Mutating a minibinder against Escherichia coli inorganic pyrophosphatase

The surface that this minibinder covered on Escherichia coli inorganic pyrophosphatase had two parts: a group of loops presenting a phenylalanine, and a helical stretch bearing leucines, histidines and acidic side chains. The 93-residue binder lay across them with two helices. All structures and outcomes here were computational predictions, not measurements, and would have to be checked by experiment.

Target sequence: SLLNVPAGKDLPEDIYVVIEIPANADPIKYEIDKESGALFVDRFMSTAMFYPCNYGYINHTLSLDGDPVDVLVPTPYPLQPGSVIRCRPVGVLKMTDEAGEDAKLVAVPHSKLSKEYDHIKDVNDLPELLKAQIAHFFEHYKDLEKGKWVKVEGWENAEAAKAEIVASFERAKNK

Starting binder sequence: NRQFLINARKILDHYAEAKRELARAARRVDRLSGGRNTPAAKAARKTIAENQEWVQNEIGYQILFLKIFLKETRDPDDAAIGRRLLRRAQRLQ

A model of the two together, with the target as the first chain:
């Protein structure tokens, strides 16, 4: 069951990301139901924007917005929703939205799964285009929804991403 | 990579159609109102103008992304496609 997926093999450096939305997907927000493990349609997005990467979460974490920590995972091909991919974090995009502080991690496939991403050690190793697309997507994907907004604050490095994983894991334990 | 170019084409196709639809909507408002600025016509024109501005802003981002792509790509076939899409995006702006 997806409900029993651990947060990782060795937090924060070696994590499992449960994928909800494939790279390049149409603007449909899918969400795995934490009670049943089934993939639900959460909503049809009002903007015509494609998700720039696979998008998912780290199980057993709690971000400040009340949901598990969100993670973007670049891969050569889109991943099926409900798949679990072993990753290592490389950066985090910080933002504020109408509900407060938010963060989107970027993690790459772990070297044990694929060597293709071994050259990406930290946020500055990520392609400029990918970072620009991620920042643009999250700043604007809610633009046509009343009362919703996002202000992107900027990118932070792998150490910040790891700190967010640890903080969110500890937060989930204490809720 | 090539997937970025595929998506960029789809996005530009979408915004080209959105521009045409918004222009048709504006003409319909003028026709139905007889050019008058009734409360209903005023509200419709405001919404159309806001959506037109949003579409233009998004085309601007596609231009930016295409320029970044062209700076980073080393594949001459991808570069040729990217340049064609950039010219198209600039014409849509």
């Amino acid at each position: 069951s997806l409900l029993n997926v651990p947060a990782g093999k060795d937090l924060p450096e070696d994590i499992y990301v449960v994928i909800e939305i494939p790279a390049n997907a149409d603007p449909i927000k899918y969400e795995i139901d934490k009670e049943s493990g089934a993939l639900f349609v959460d909503r049809f997005m009002s903007t015509a924007m494609f998700y720039p990467c696979n998008y998912g979460y780290i199980n057993h974490t709690l971000s400040l917005d009340g949901d598990p920590v969100d993670v973007l995972v670049p891969t050569p091909y889109p991943l099926q929703p409900g798949s679990v991919i072993r990753c290592r974090p490389v950066g985090v995009l910080k933002m504020t939205d109408e509900a407060g502080e938010d963060a989107k991690l970027v993690a790459v496939p772990h070297s044990k799964l694929s060597k293709e991403y071994d050259h990406i050690k930290d946020v500055n190793d990520l392609p400029e285009l990918l970072k620009a697309q991620i920042a643009h997507f999250f700043e604007h994907y809610k633009d046509l929804e009343k009362g919703k907004w996002v202000k992107v604050e900027g990118w932070e490095n792998a150490e910040a991403a790891k700190a967010e994983i640890v903080a969110s894991f500890e937060r989930a334990k204490n809720k | 990579n090539r997937q970025f170019l595929i998506n960029a084409r789809k996005i530009l196709d979408h915004y080209a159609e959105a521009k045409r639809e918004l222009a048709r909507a504006a003409r319909r408002v003028d026709r139905l109102s007889g050019g008058r600025n009734t409360p209903a016509a005023k509200a419709a024109r405001k919404t159309i103008a806001e959506n037109q501005e949003w579409v233009q802003n998004e085309i601007g981002y596609q231009i930016l992304f295409l320029k970044i792509f062209l700076k980073e790509t080393r594949d001459p076939d991808d570069a040729a496609i990217g340049r064609r899409l950039l010219r198209r995006a600039q014409r849509l702006q």

Each mutant was made from the best design so far, the incumbent, and compared with it.

The first mutant was N51F+R74N. In the binder, Asn51 of helix 2 only grazed target Leu144, and Arg74, in a loop, had no lasting contact. The pair was expected to enhance affinity and was carried forward. Phe51 rested against Leu144, while Asn74 stayed uninvolved. Covering a leucine with a nonpolar ring was the likely benefit, although neither mutation was tested alone.

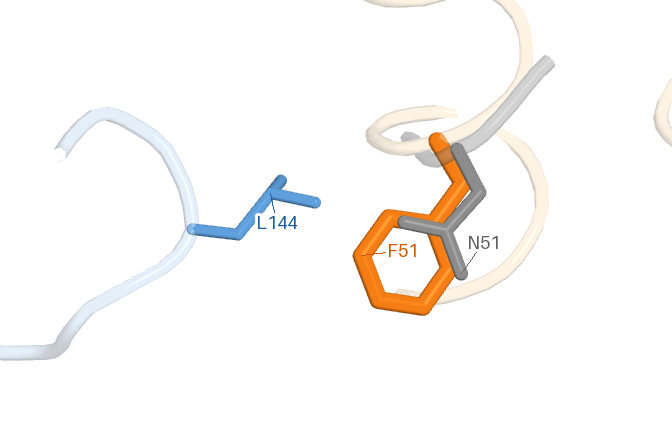
N51F beside target Leu144, with the old side chain in gray, the new one in orange and the target in blue. Only one of the repeated predictions is pictured each time, with dashes for its possible hydrogen bonds; a bond that most other predictions lack is treated as absent in the text.

Q3K+I11M+E72R changed binder Gln3 and Ile11 in helix 1, which lay against target Asn24 and Phe50 respectively, and Glu72 in helix 2, which hydrogen-bonded to the backbone of target Glu128. It was far inferior by the score and was discarded. The binder could not be placed reliably, so no contacts were available to explain the loss.

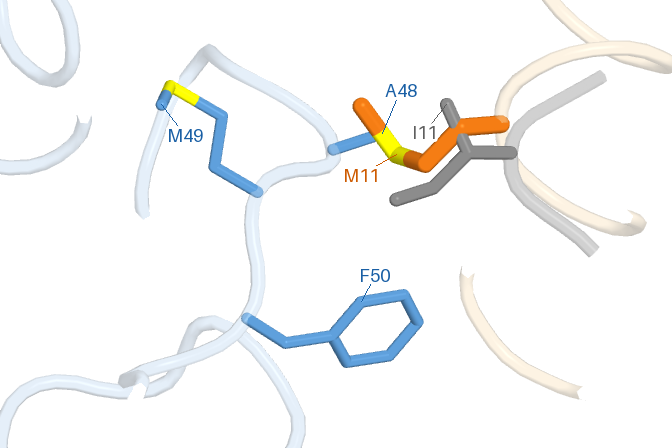
I11M with target Ala48, Met49 and Phe50.

Y61T replaced a helix 2 tyrosine that lay against target His136 and His140 and hydrogen-bonded to the latter. By the score it was probably inferior, and the incumbent stayed. Thr61 reached only His136, apparently being too short to span both histidines.

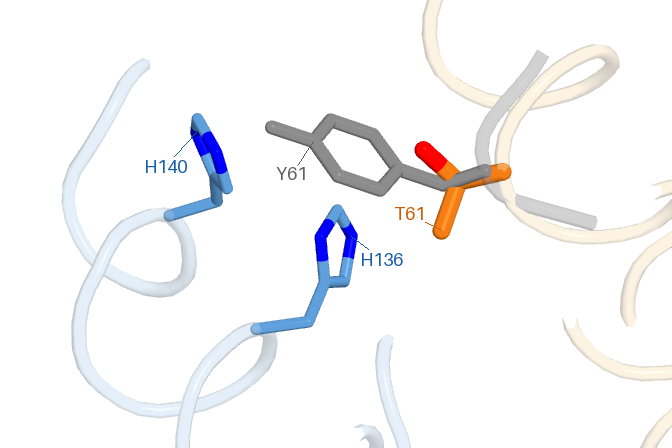
Y61T with target His136 and His140.

In N1D+I11H+E58D, binder Asn1 had no regular partner, Ile11 touched target Phe50, and Glu58 of helix 2 hydrogen-bonded to target His136 near the like-charged Asp143. This mutant was expected to reduce affinity and was dropped. His11 and Asp58 still met Phe50 and His136, but the binder shifted: its His14 moved from target Ala48 to Asp26, and its Trp54 lost a hydrogen bond to Asp143. Either a more polar neighbor for Phe50 or a shorter acid may have prompted the move.

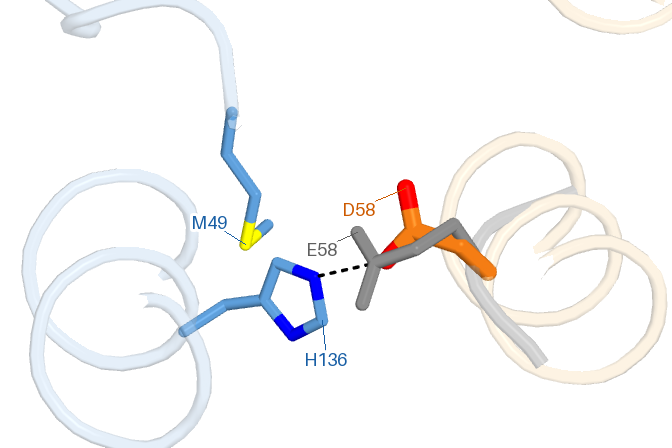
E58D with target Met49 and His136, the old binder superimposed on the new pose.

W54A+Y61F altered two aromatic residues of helix 2. Trp54 touched target Thr47, Asp143 and Leu144 and hydrogen-bonded to Asp143, while Tyr61 spanned the histidines. Predicted affinity fell sharply, and the incumbent stood. Phe61 still covered both histidines, without the hydrogen bond, whereas Ala54 scarcely reached Leu144. Loss of the broad indole ring seemed the likelier cause, though the effects were not separated.

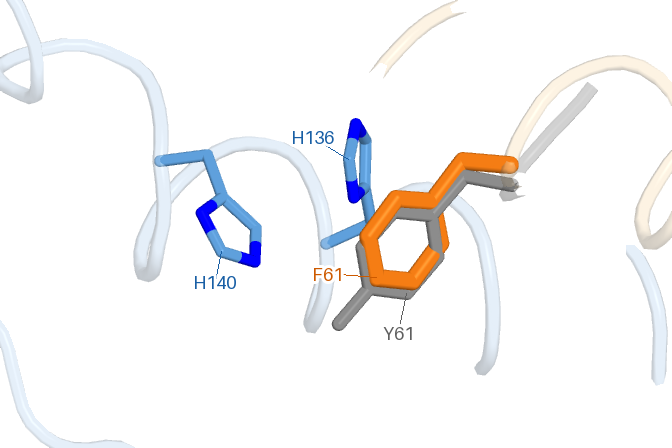
Y61F with target His136 and His140.

Y61S put a small hydroxyl side chain in place of the ring lying across target His136 and His140. The mutant was inferior by the score and was not kept. Ser61 touched and hydrogen-bonded to His136 but missed His140, and binder Lys10 came away from target Phe50. A new hydrogen bond apparently could not make up for the ring.

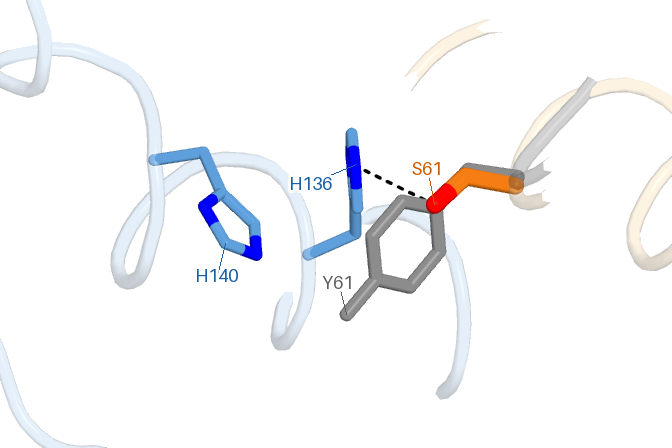
Y61S with target His136 and His140.

W54H+E58L replaced the binder's hydrogen-bonding partners for target Asp143 and His136. It was expected to reduce affinity greatly and was rejected. No dependable binding arrangement emerged, so blaming the smaller ring or the lost carboxylate would be conjecture.

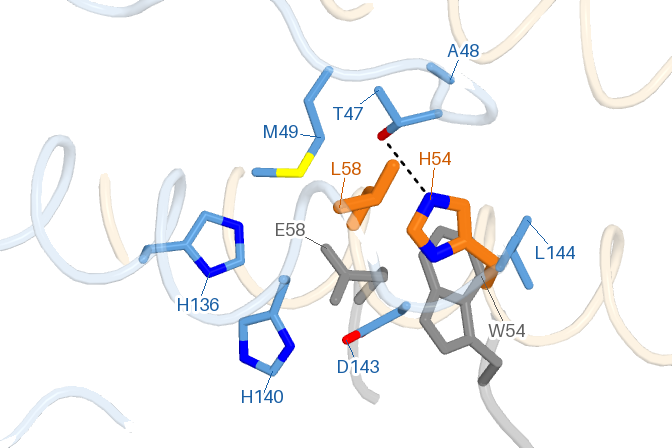
W54H+E58L with target residues including Thr47, His136, Asp143 and Leu144.

N7M changed a helix 1 asparagine that hydrogen-bonded to target Asn24 and touched Phe50. Superior by the score, this mutant became the incumbent. Met7 nestled against both residues, and binder Trp54 gained contact with target Met49. A flexible nonpolar chain beside Phe50 seemingly outweighed the lost hydrogen bond, as well as the contacts given up by binder Gln3 and Glu72.

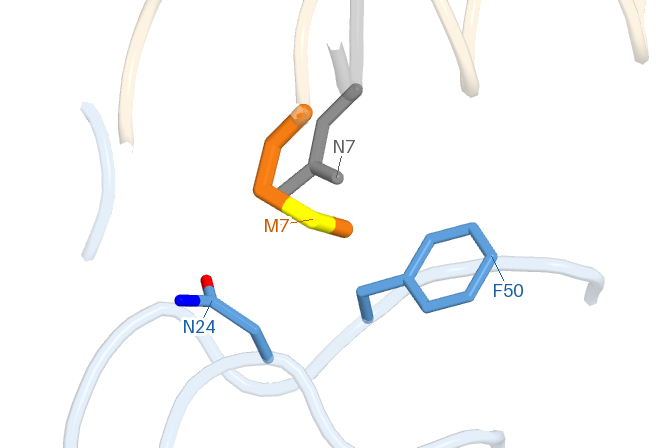
N7M with target Asn24 and Phe50.

Y15L+P39A+E58D involved binder Tyr15 of helix 1, by then only brushing target Ala48 and Met49, Pro39 of helix 2, which had no stable contact, and Glu58, bonded to target His136. Affinity was expected to decline, so the incumbent remained. Neither Leu15 nor Ala39 engaged the target, and Asp58 kept the hydrogen bond. Both mutants containing E58D had thus avoided the nearby charge of target Asp143 and still lost ground, though other mutations accompanied it each time.

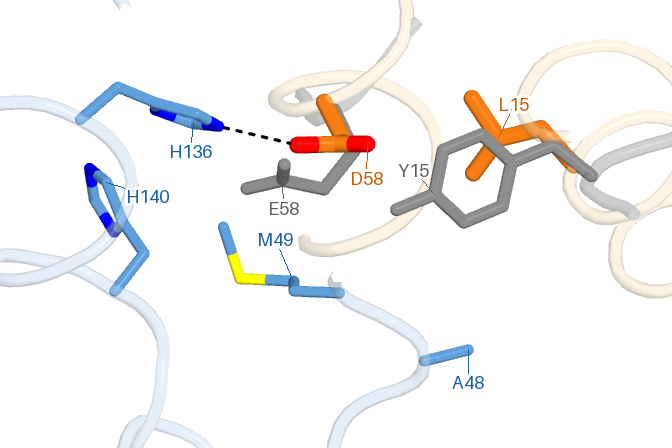
Y15L+E58D with target Ala48, Met49, His136 and His140.

Y61N exchanged the tyrosine resting on target His136 and His140 for an amide. This was expected to reduce affinity, and tyrosine was retained. Like serine, Asn61 hydrogen-bonded to His136 and left His140 uncovered. All three small replacements suggested that reaching both histidines mattered.

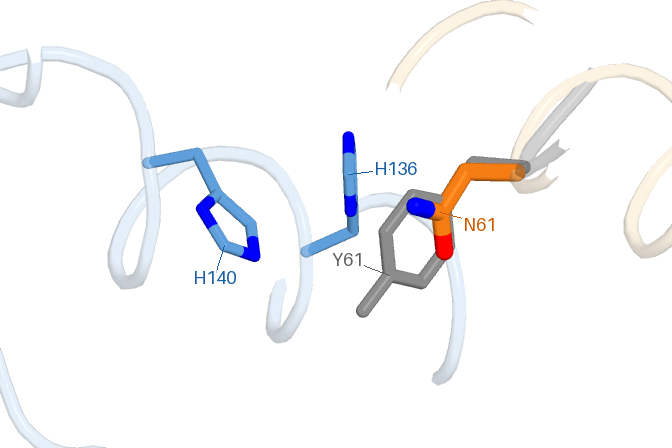
Y61N with target His136 and His140.

F65W+E72Y enlarged two helix 2 residues. Phe65 sat among target Leu129, Ala132, Gln133 and His136, while Glu72 now only skimmed Glu128 and Leu129. The mutant proved far inferior by the score and was set aside. Trp65 lost Ala132, Tyr72 found no steady partner, and binder Phe69 parted from Leu129. Tryptophan may have been too bulky for the site.

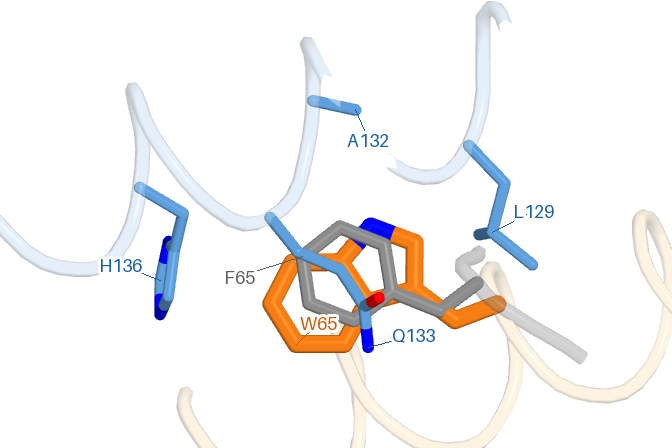
F65W with target Leu129, Ala132, Gln133 and His136.

In H14E+A40E+I68L, binder His14 of helix 1 touched target Ala48; on helix 2, Ala40 had no partner and Ile68 touched target Leu129. Predicted affinity was essentially unchanged, and the incumbent was kept. Glu14 lay against target Phe50, Leu68 preserved the Leu129 contact, and binder Gln3 gained contacts with target Asn24, Pro76 and Tyr77. These additions brought no evident advantage.

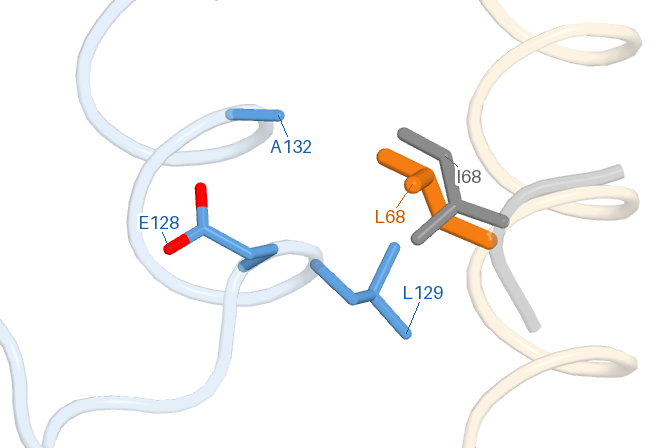
I68L with target Glu128, Leu129 and Ala132.

L5V+H14E+I68L again replaced the binder residues touching target Ala48 and Leu129, this time along with Leu5, a helix 1 residue outside the interface. It was slightly superior by the score and became the incumbent. Val5 made no stable contact, Glu14 met target Phe50, and Leu68 touched both Glu128 and Leu129. Binder Glu72 hydrogen-bonded to the backbone of those two residues, and Gln3 to target Asn24. These bonds may have helped, but the contacts did not clearly explain the small edge over the preceding mutant.

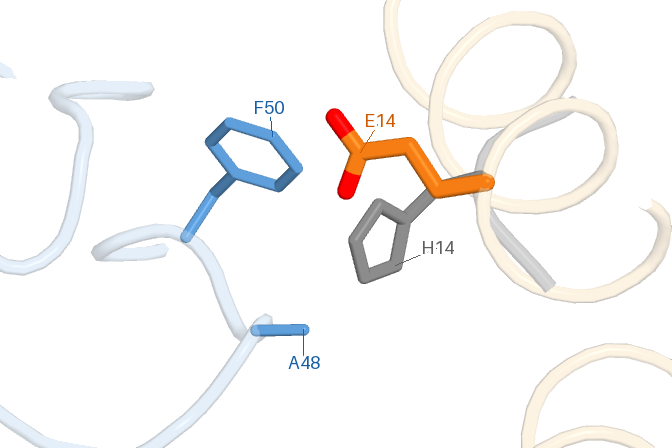
H14E with target Ala48 and Phe50.

M7N+F65L+L68F changed binder Met7, beside target Asn24 and Phe50; Phe65, seated between target Leu129 and His136; and Leu68, against target Glu128 and Leu129. A large reduction in affinity was expected, and the mutant was discarded. Its position on the target was too uncertain to interpret. It undid the favorable N7M mutation, but moving the aromatic bulk along helix 2 could also have contributed.

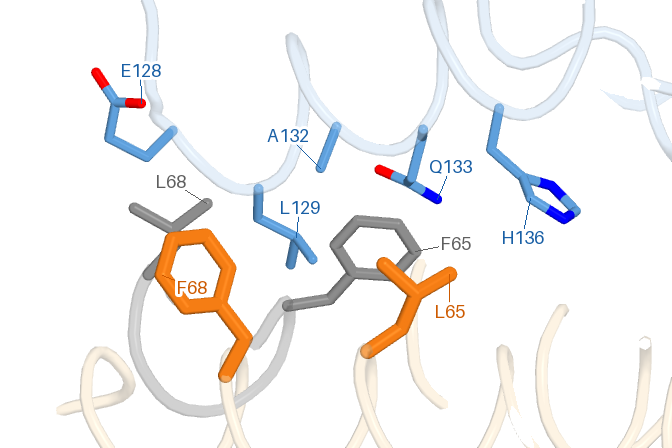
F65L+L68F with target Glu128, Leu129, Ala132, Gln133 and His136.

The best design carried L5V+N7M+H14E+N51F+I68L+R74N. It was far superior to the start by the score, and its interface was predicted with moderate confidence.

Final binder sequence: NRQFVIMARKILDEYAEAKRELARAARRVDRLSGGRNTPAAKAARKTIAEFQEWVQNEIGYQILFLKLFLKETNDPDDAAIGRRLLRRAQRLQ

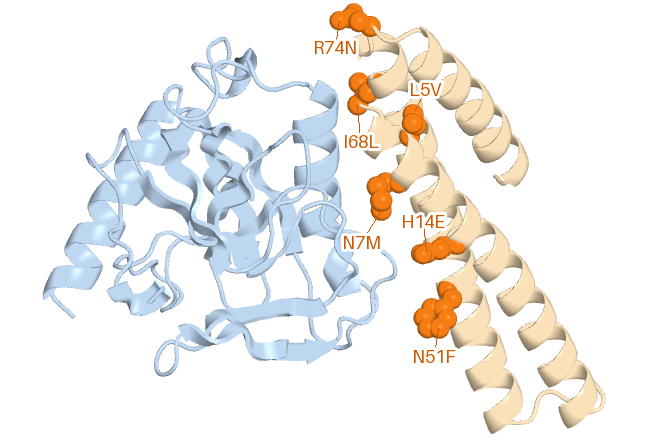
The final complex, with the target in pale blue, the binder in pale orange and the side chains that differ from the start as orange spheres.

On binder helix 1, the predictions favored nonpolar side chains around target Phe50, most clearly Met7, with Ile11 retained beside it. On helix 2 they favored designs with a row of aromatic residues: Phe51 on target Leu144, Trp54 on Met49, Asp143 and Leu144, Tyr61 across His136 and His140, and Phe65 between Leu129 and His136. Binder Phe4, Leu68 and Phe69 completed the nonpolar cover of target Leu129, while Glu58 and Glu72 supplied hydrogen bonds. The predictions disfavored small polar residues at position 61 and, on the less direct evidence of combined mutations, replacing Ile11, shrinking Trp54, shortening Glu58 or resizing Phe65.